Engineer: The target is cytochrome c6: ADIENGERIFTANCAACHAGGNNVIMPEKTLKKDALEANGMNAVSAITYQVTNGKNAMPAFGGRLSDSDIEDVANYVLSQSEQGWD

The starting antibody Fv, numbered sequentially along each chain, is: VH: EVQLVQSGAEVKKPGESLKISCKGSGYTFTDYSIGWVRQMPGKGLEWMGIIFLEGSNTRYSPSFQGQVTISADKSITTAYLQWSSLKASDTAMYYCARFDPKTSYDYWGQGTLVTVSS VL: DIVMTQTPLSSPVTLGQPASISCRSSQSLEELGVFYFLSWLQQRPGQPPRLLIYDTSKRASGVPDRFSGSGAGTDFTLKISRVEAEDVGVYYCMQSSPLRATFGGGTKVEIK

Predicted complex (target, then binder):
């Protein structure tokens, strides 16, 4: 996975709601490590599924981002969650 | 089948309070969001705000921030739009609509006409 | 805020003939990110809005194939290939995200 591309995708498409690993819409459902683990989202496959299909207020990005872009951003999110979103 | 059923038409005077409702059925209510849209007589559509039902958080259009309150009662699958003090300029048709992450605002309520006059 | 500008304001059409409605956004939706979606709504006289087209070109459930959407960037188009009497009403473009939506001013389609 291309983490640098994942960061580009995140900045352009996700940061409006998820900057710093936060969640402006559902503040308790962050992208931080413990929240990802608690919600069963600490795997690339879980994150790619949700990015592809959307959930609740999160739009679906399938067909709008390529499968490789979605994989890259999912790996970026996991990498950032391990680093504490610094 | 997905349905959003709104409360009936209201005739009110300036200064009165009002709470109108939007009941969702035929789907899992908390999996989606509910937005509110105003249509003034003879005019187009204006987005007022949205409630995110997994956590009950809300966001408002800047034009409506502080002017209305959006809320919900998940136990009866109902969203609300509420004024503490109505103005004549609040006379309009008000729609609720379901936000689906795949299709945006896919189902709309039938509308609630609010008339505010002395 | 993203301003959506529709043209024409009114589109009188002979039954069976095509209609075309344009919508322009004040900023490129692609450059803002794929976060912003473009949709088309139909509001028949005396009725609530109804979703016709989402994600620029995808027809909502139950929408006839005479309705099609296209566009990219700032310029989007709704086409009705053969207007029927039931198509009379006002059509709105809408850009939306989970955080906000804005609408075009509407285009009235009517039979002449």
């Amino acid at each position: 996975a291309d983490i640098e591309n994942g960061e580009r995708i995140f900045t352009a498409n996700c940061a409006a709601c998820h900057a710093g690993g936060n969640n402006v819409i559902m503040p308790e459902k962050t992208l931080k490590k413990d929240a990802l683990e608690a919600n069963g989202m600490n795997a690339v496959s879980a994150i790619t599924y949700q990015v592809t299909n959307g959930k609740n207020a999160m739009p679906a990005f399938g067909g709008r981002l390529s499968d490789s872009d979605i994989e890259d951003v999912a790996n970026y999110v996991l990498s950032q969650s391990e680093q504490g979103w610094d | 089948e997905v349905q959003l059923v709104q409360s009936g038409a209201e005739v009110k005077k300036p200064g009165e309070s009002l709470k109108i409702s939007c009941k969702g059925s035929g789907y899992t209510f908390t999996d989606y969001s509910i937005g509110w849209v105003r249509q003034m007589p003879g005019k187009g559509l204006e987005w007022m705000g949205i409630i995110f039902l997994e956590g009950s958080n809300t966001r408002y259009s800047p034009s409506f921030q502080g002017q209305v309150t959006i809320s919900a009662d998940k136990s009866i699958t109902t969203a609300y739009l509420q004024w503490s003090s109505l103005k004549a300029s609040d006379t309009a048709m008000y729609y609720c609509a379901r936000f689906d992450p795949k299709t945006s605002y896919d189902y709309w309520g039938q509308g609630t006409l609010v008339t505010v006059s002395s | 805020d993203i301003v959506m500008t529709q043209t024409p304001l009114s589109s009188p059409v002979t039954l069976g003939q095509p209609a075309s409605i344009s919508c322009r956004s004040s900023q490129s939706l692609e450059e803002l990110g794929v976060f912003y979606f473009l949709s088309w709504l139909q509001q028949r006289p005396g009725q609530p809005p109804r979703l016709l087209i989402y994600d620029t070109s995808k027809r909502a459930s139950g929408v006839p194939d005479r309705f099609s959407g296209s566009g990219a960037g700032t310029d989007f188009t709704l086409k009705i290939s053969r207007v029927e009497a039931e198509d009379v009403g006002v059509y709105y473009c809408m850009q939306s995200s989970p955080l906000r939506a804005t609408f075009g001013g509407g285009t009235k389609v009517e039979i002449k």

Analyst: All the structures and binding changes here are predicted by computation, and none is measured experimentally.

Engineer: What does VH Asn57Met + VL Leu99Gly do?

Analyst: Predicted affinity is lower. CDR-H2 trades an amide for a hydrophobic side chain, and CDR-L3 loses a side chain altogether. Neither this variant nor the start is placed reliably on the target, so contacts cannot explain it. The start remains the parent, the design we build on.

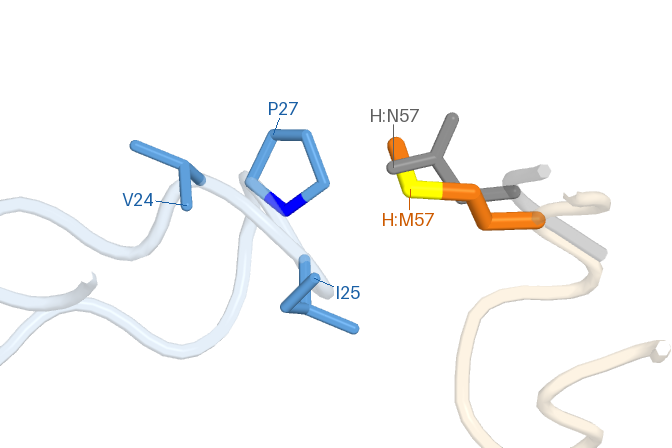
VH Asn57Met is shown near target Val24, Ile25 and Pro27, with the old side chain gray, the new one orange and target residues blue. Throughout, dashed lines are the polar contacts of just the one model drawn; the text counts only contacts that most of the models share.

Engineer: And VH Tyr32Ser + VH Ser33Lys, in CDR-H1?

Analyst: That variant is predicted to bind more weakly. It removes an aromatic ring and puts a long, positive side chain next door, but its position on the target is too uncertain to say which matters.

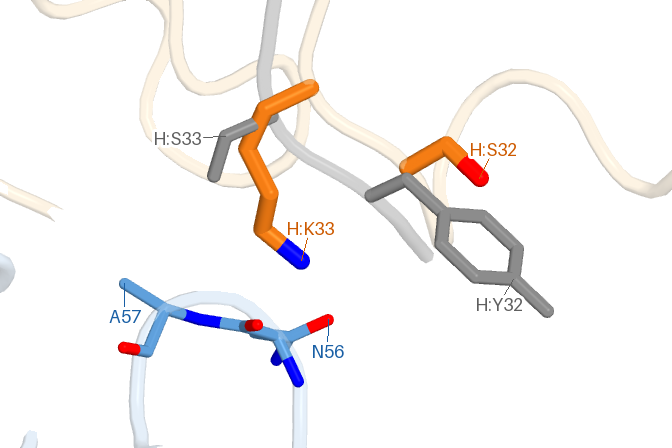
VH Tyr32Ser + VH Ser33Lys is shown with target Asn56 and Ala57.

Engineer: How about VH Glu54Asp + VH Gly55Asn?

Analyst: The calculation disfavors it. In CDR-H2, the acid gets shorter and a flexible glycine disappears. That could restrict the loop, though there is still no dependable structure of the complex to check against.

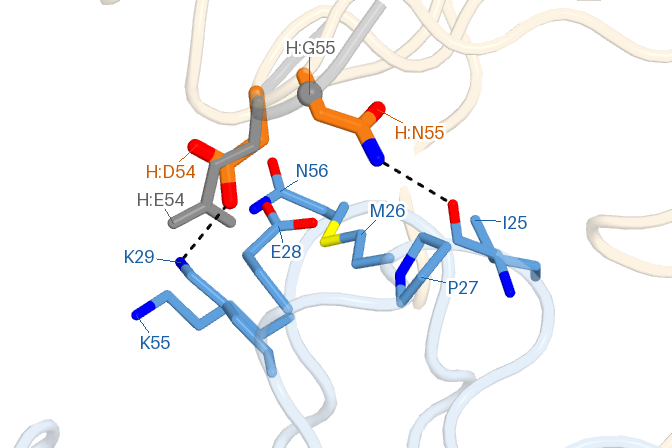
VH Glu54Asp + VH Gly55Asn is shown with target Ile25 through Lys29, Lys55 and Asn56.

Engineer: What happens with VH Phe52Tyr + VL Phe35His?

Analyst: The modelled interaction gets stronger, and this becomes the parent. The Fv now has a defined position, with VH Tyr52 in CDR-H2 against target Ile25 and Ala57, and VL His35 in CDR-L1 against the target's helical Asn13. Both changes keep a ring while adding polarity, which may suit a partly polar surface, but their contributions cannot be separated.

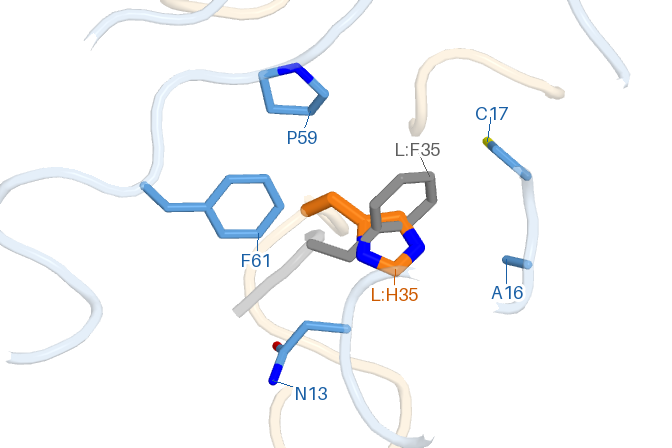
VL Phe35His is shown with target Asn13, Ala16, Cys17, Pro59 and Phe61.

Engineer: From there, what about VH Pro101Ala + VL Leu99Ile?

Analyst: It is predicted to bind more weakly. In the parent, VH Pro101 in CDR-H3 lies along the target loop from Asn56 to Pro59, while VL Leu99 fits against target Ala16, Cys17 and Ile25. The variant has no reliable placement. Alanine loses proline's rigid ring and isoleucine branches differently from leucine, so hydrophobicity without the matching shape may be insufficient.

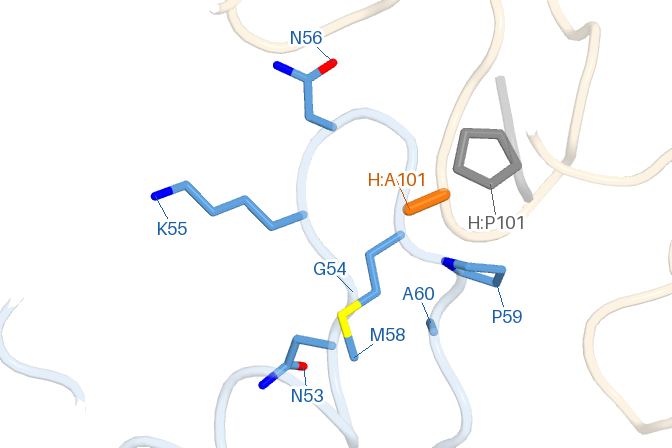
VH Pro101Ala is shown with target Asn53 through Asn56 and Met58 through Ala60.

Engineer: How does VH Asn57Asp + VL Pro98Glu compare?

Analyst: Predicted affinity is much lower. The parent's VH Asn57 hydrogen-bonds to the backbone of target Val24 and Ile25 and rests against Ile25 and Pro27. VL Pro98 in CDR-L3 meets target Pro59. With the changes, the complex becomes uncertain. A plausible reason is that both put negative charge beside nonpolar residues, and aspartate also lacks asparagine's side-chain hydrogen-bond donor.

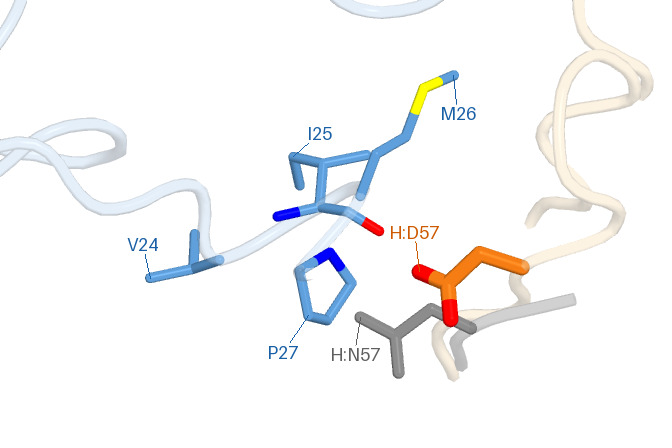
VH Asn57Asp is shown with target Val24, Ile25, Met26 and Pro27.

Engineer: And VH Tyr52Val + VL Val34Arg?

Analyst: This pair is predicted to bind more tightly and is carried forward. VH Val52 keeps the contact with target Ile25 and meets Met26 and Asn56 in place of Ala57. In CDR-L1, VL Arg34 retains the backbone hydrogen bonds to target Asn13 and Arg64, while its packing shifts from Phe61 and Arg64 to Asn13, Phe61 and Leu65.

Elsewhere, target Ala57 passes from VH Pro101 to VH Phe99, and VH Asn57 gains contact with target Met26 but loses its bond to Val24. The gain may reflect this broader resettling, since the arginine forms no salt bridge.

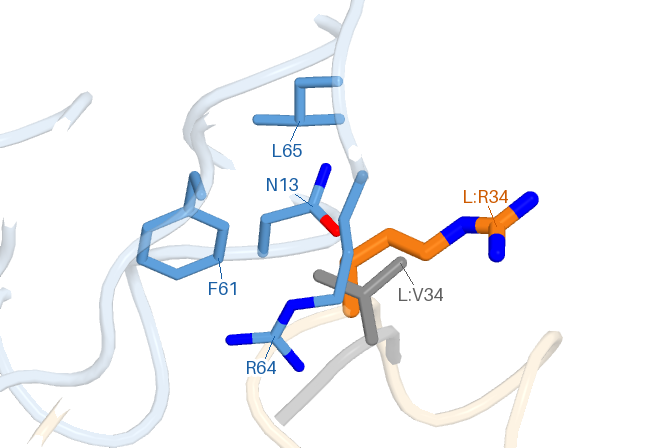
VL Val34Arg is shown with target Asn13, Phe61, Arg64 and Leu65.

Engineer: What comes of VH Tyr32Thr + VH Asn57Leu?

Analyst: The modelled interaction gets far weaker. In this parent, VH Asn57 touches target Ile25 and Met26 and hydrogen-bonds to Glu28, whereas leucine keeps only Ile25. VH Thr32 makes a backbone hydrogen bond to target Asn56, which the tyrosine only grazes, but VH Thr30 loses its own. VH Lys102 gains a bond to target Asn53, and VL Leu99 leaves target Cys17. The missing amide at VH 57 is a likely cost, though it is not isolated.

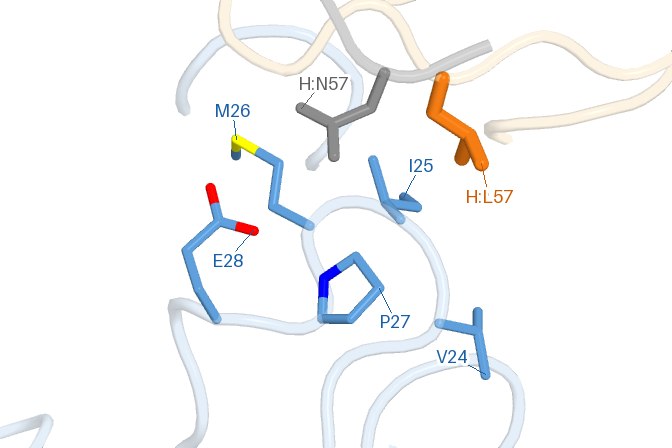
VH Asn57Leu is shown with target Val24 through Glu28.

Engineer: What about VH Leu53Arg + VL Gly33Met?

Analyst: It is strongly disfavored by the calculation. VH Leu53 only brushes target Asn56, as VL Gly33 does Ala12 and Asn13, and the variant cannot be placed with confidence. Such light contacts do not explain so large a drop. Perhaps CDR-L1 needs glycine's small size or backbone freedom beside the helix.

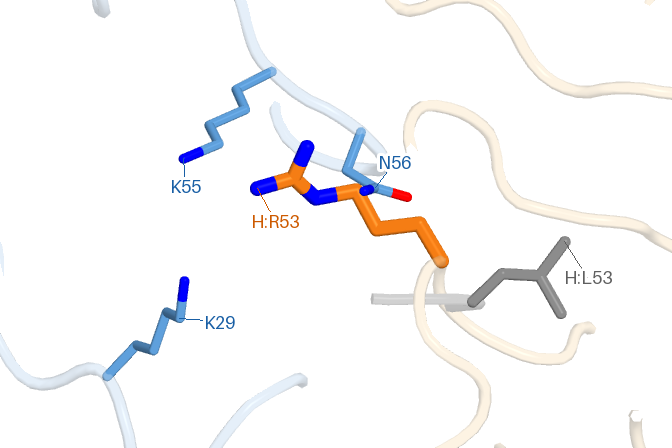
VH Leu53Arg is overlaid on the parent complex near target Lys29, Lys55 and Asn56.

Engineer: How does VH Val52Ser + VH Arg59Ile fare?

Analyst: Predicted affinity is lower. Serine scarcely reaches target Ile25, Met26 and Asn56, where valine sits snugly. Farther along CDR-H2, VH Ile59 settles against target Ile25, replacing arginine's faint contact with Val24. VH Asp31 also gains a backbone bond to target Asn56, while VL Arg34 loses its packing against Asn13. The gains apparently do not make up for the lost packing.

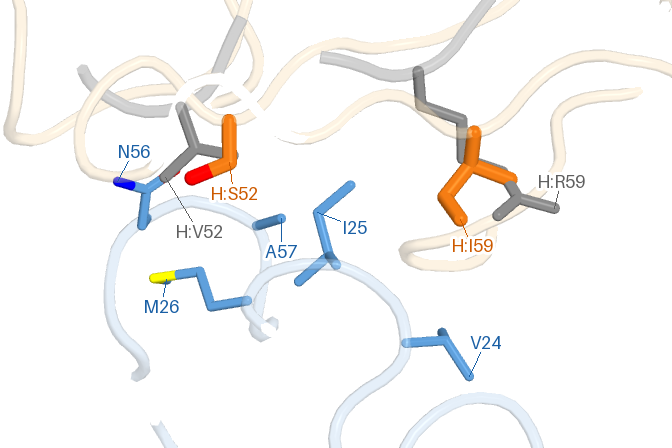
VH Val52Ser + VH Arg59Ile is shown with target Val24, Ile25, Met26, Asn56 and Ala57.

Engineer: And VH Ser33Asn + VH Asn57Pro?

Analyst: That one is predicted to bind far more weakly. In the parent, VH Ser33 hydrogen-bonds to target Asn56 and VH Asn57 to target Glu28. The variant's contacts are uncertain, but proline cannot donate a hydrogen bond and may distort CDR-H2, while the larger asparagine may not fit where serine does.

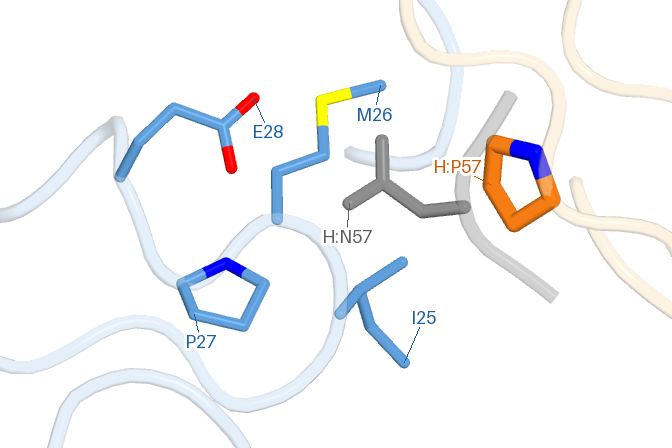
VH Asn57Pro is shown with target Ile25, Met26, Pro27 and Glu28.

Engineer: What does VH Asp31Ser + VL Asp55Tyr give?

Analyst: A weaker modelled interaction. Either residue at VH 31 only skims target Asn56, and either residue at VL 55, in CDR-L2, lies against target Arg64. Removing negative charge near that arginine could be unfavorable even without a salt bridge. VH Thr30 also loses its backbone hydrogen bond to target Asn56.

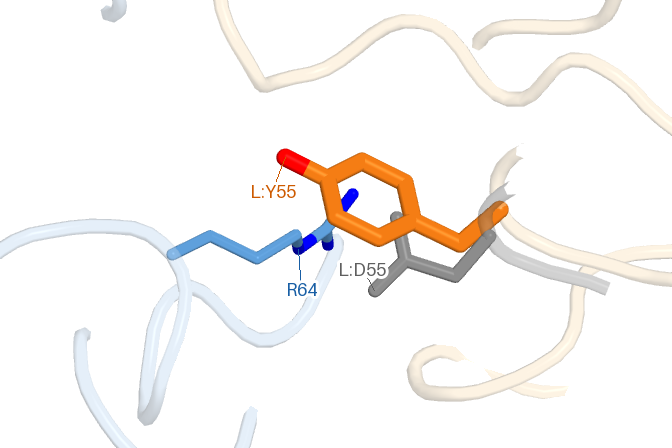
VL Asp55Tyr is shown with target Arg64.

Engineer: How about VH Val52Tyr + VL His35Ala?

Analyst: Predicted affinity is about the same, so the parent stays. VL His35 hydrogen-bonds to the backbone of target Asn13 and leans on Phe61, whereas alanine hardly reaches either. VH Tyr52 keeps target Ile25 and trades Met26 and Asn56 for Ala57. VH Glu54 gains a salt bridge to target Lys55, while VH Asn57 and VH Pro101 lose some packing. These effects may cancel.

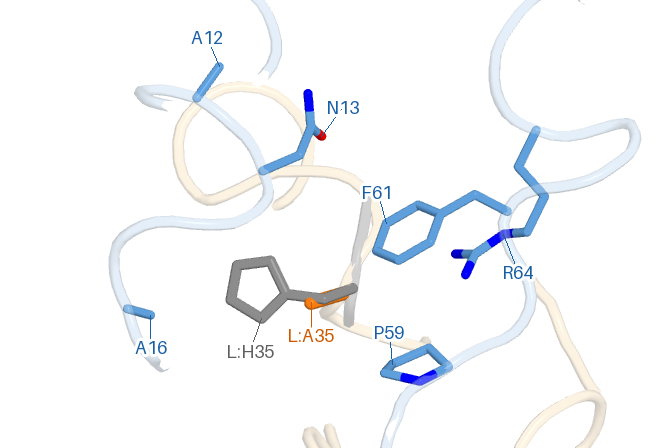
VL His35Ala is shown with target Asn13, Pro59, Phe61 and nearby residues.

Engineer: What happens with VL Arg34Val + VL Tyr36Pro?

Analyst: Predicted affinity is higher, making this the parent. VL Val34 gives up the backbone bonds to target Asn13 and Arg64 and only lightly touches the helix and Phe61. VL Pro36, like the tyrosine, just grazes target Arg64. VL His35 also loses its bond to the Asn13 backbone and its contact with Phe61.

However, VL Gly33 now forms backbone-to-backbone hydrogen bonds with target Ala12 and Cys14, and VH Val52 gains target Ala57. This suggests that CDR-L1 takes a shape better matched to the helix. Proline may help set that shape, but it is not tested alone.

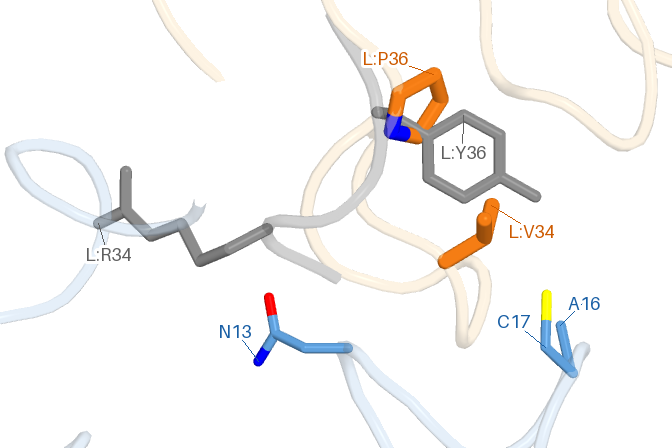
VL Arg34Val + VL Tyr36Pro is shown near target Asn13, Ala16 and Cys17, with the earlier binder overlaid on the variant complex.

Engineer: And VH Phe99Tyr + VH Pro101Ile?

Analyst: The calculation strongly disfavors it. In the parent, VH Phe99 rests on target Ala57, and VH Pro101 fits against Gly54, Lys55 and Pro59 while its backbone bonds to that of Ala60. The variant has no trustworthy placement. An added hydroxyl and a branched replacement for proline may disturb this close fit of CDR-H3.

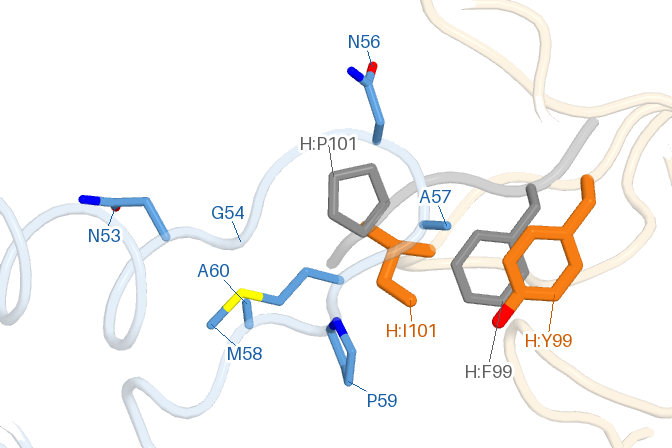
VH Phe99Tyr + VH Pro101Ile is shown with target Asn53, Gly54 and Asn56 through Ala60.

Engineer: Which design ranks highest overall?

Analyst: The one carrying VH Phe52Val + VL Phe35His + VL Tyr36Pro, with VL 34 back at its starting valine. It is predicted to bind far more tightly than the start, and its interface is modelled with confidence.

Its sequence is: VH: EVQLVQSGAEVKKPGESLKISCKGSGYTFTDYSIGWVRQMPGKGLEWMGIIVLEGSNTRYSPSFQGQVTISADKSITTAYLQWSSLKASDTAMYYCARFDPKTSYDYWGQGTLVTVSS VL: DIVMTQTPLSSPVTLGQPASISCRSSQSLEELGVHPFLSWLQQRPGQPPRLLIYDTSKRASGVPDRFSGSGAGTDFTLKISRVEAEDVGVYYCMQSSPLRATFGGGTKVEIK

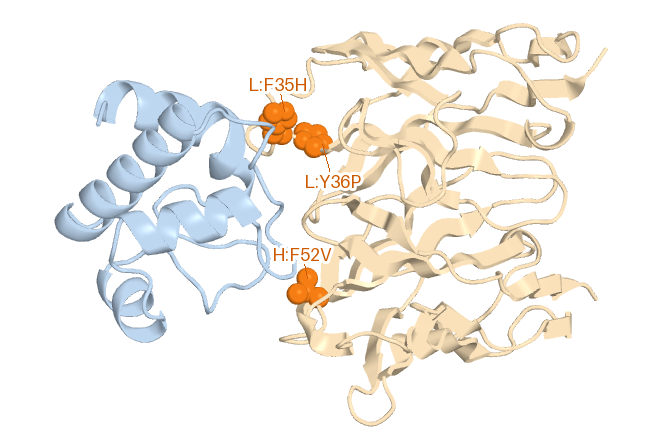
The whole final complex is shown with the target pale blue, the binder pale orange and side chains that differ from the start as orange spheres.

Engineer: So what does this target want from a binder?

Analyst: The predictions favor close nonpolar packing on the target's loops, supported by hydrogen bonds. Because the changes come in pairs, preferences at single positions are inferences.

On the target stretch from Asn53 to Ala60, they favor an aromatic VH Phe99 and a rigid VH Pro101, with VH Lys102 alongside and the VH Thr30 backbone bonded to target Asn56. Nonpolar VL Pro98 and VL Leu99 cover the patch spanning target Ala16, Cys17, Ile25 and Pro59.

Near target Met26, VH 52 seems to need a side chain that packs, such as valine or tyrosine. Asparagine is favored at VH 57, although in the best design it only rests against Met26, so hydrogen bonding may not be the whole reason. Acids suit the basic residues: VH Glu54 forms a salt bridge with target Lys29, and VL Asp55 joins VL Phe37 against target Arg64.

At the helix, the calculation favors a CDR-L1 shape that lets VL Gly33 bond to the target backbone at Ala12 and Cys14 through Ala16. VL His35 hydrogen-bonds to target Asn13 but may be replaceable.

The changes to avoid, going by the disfavored variants, are replacing VH Asn57 or VH Pro101, shrinking VH 52 to serine, enlarging VH Ser33 or VL Gly33, putting charge at VL 98, reshaping VL Leu99 and removing the acid at VL 55.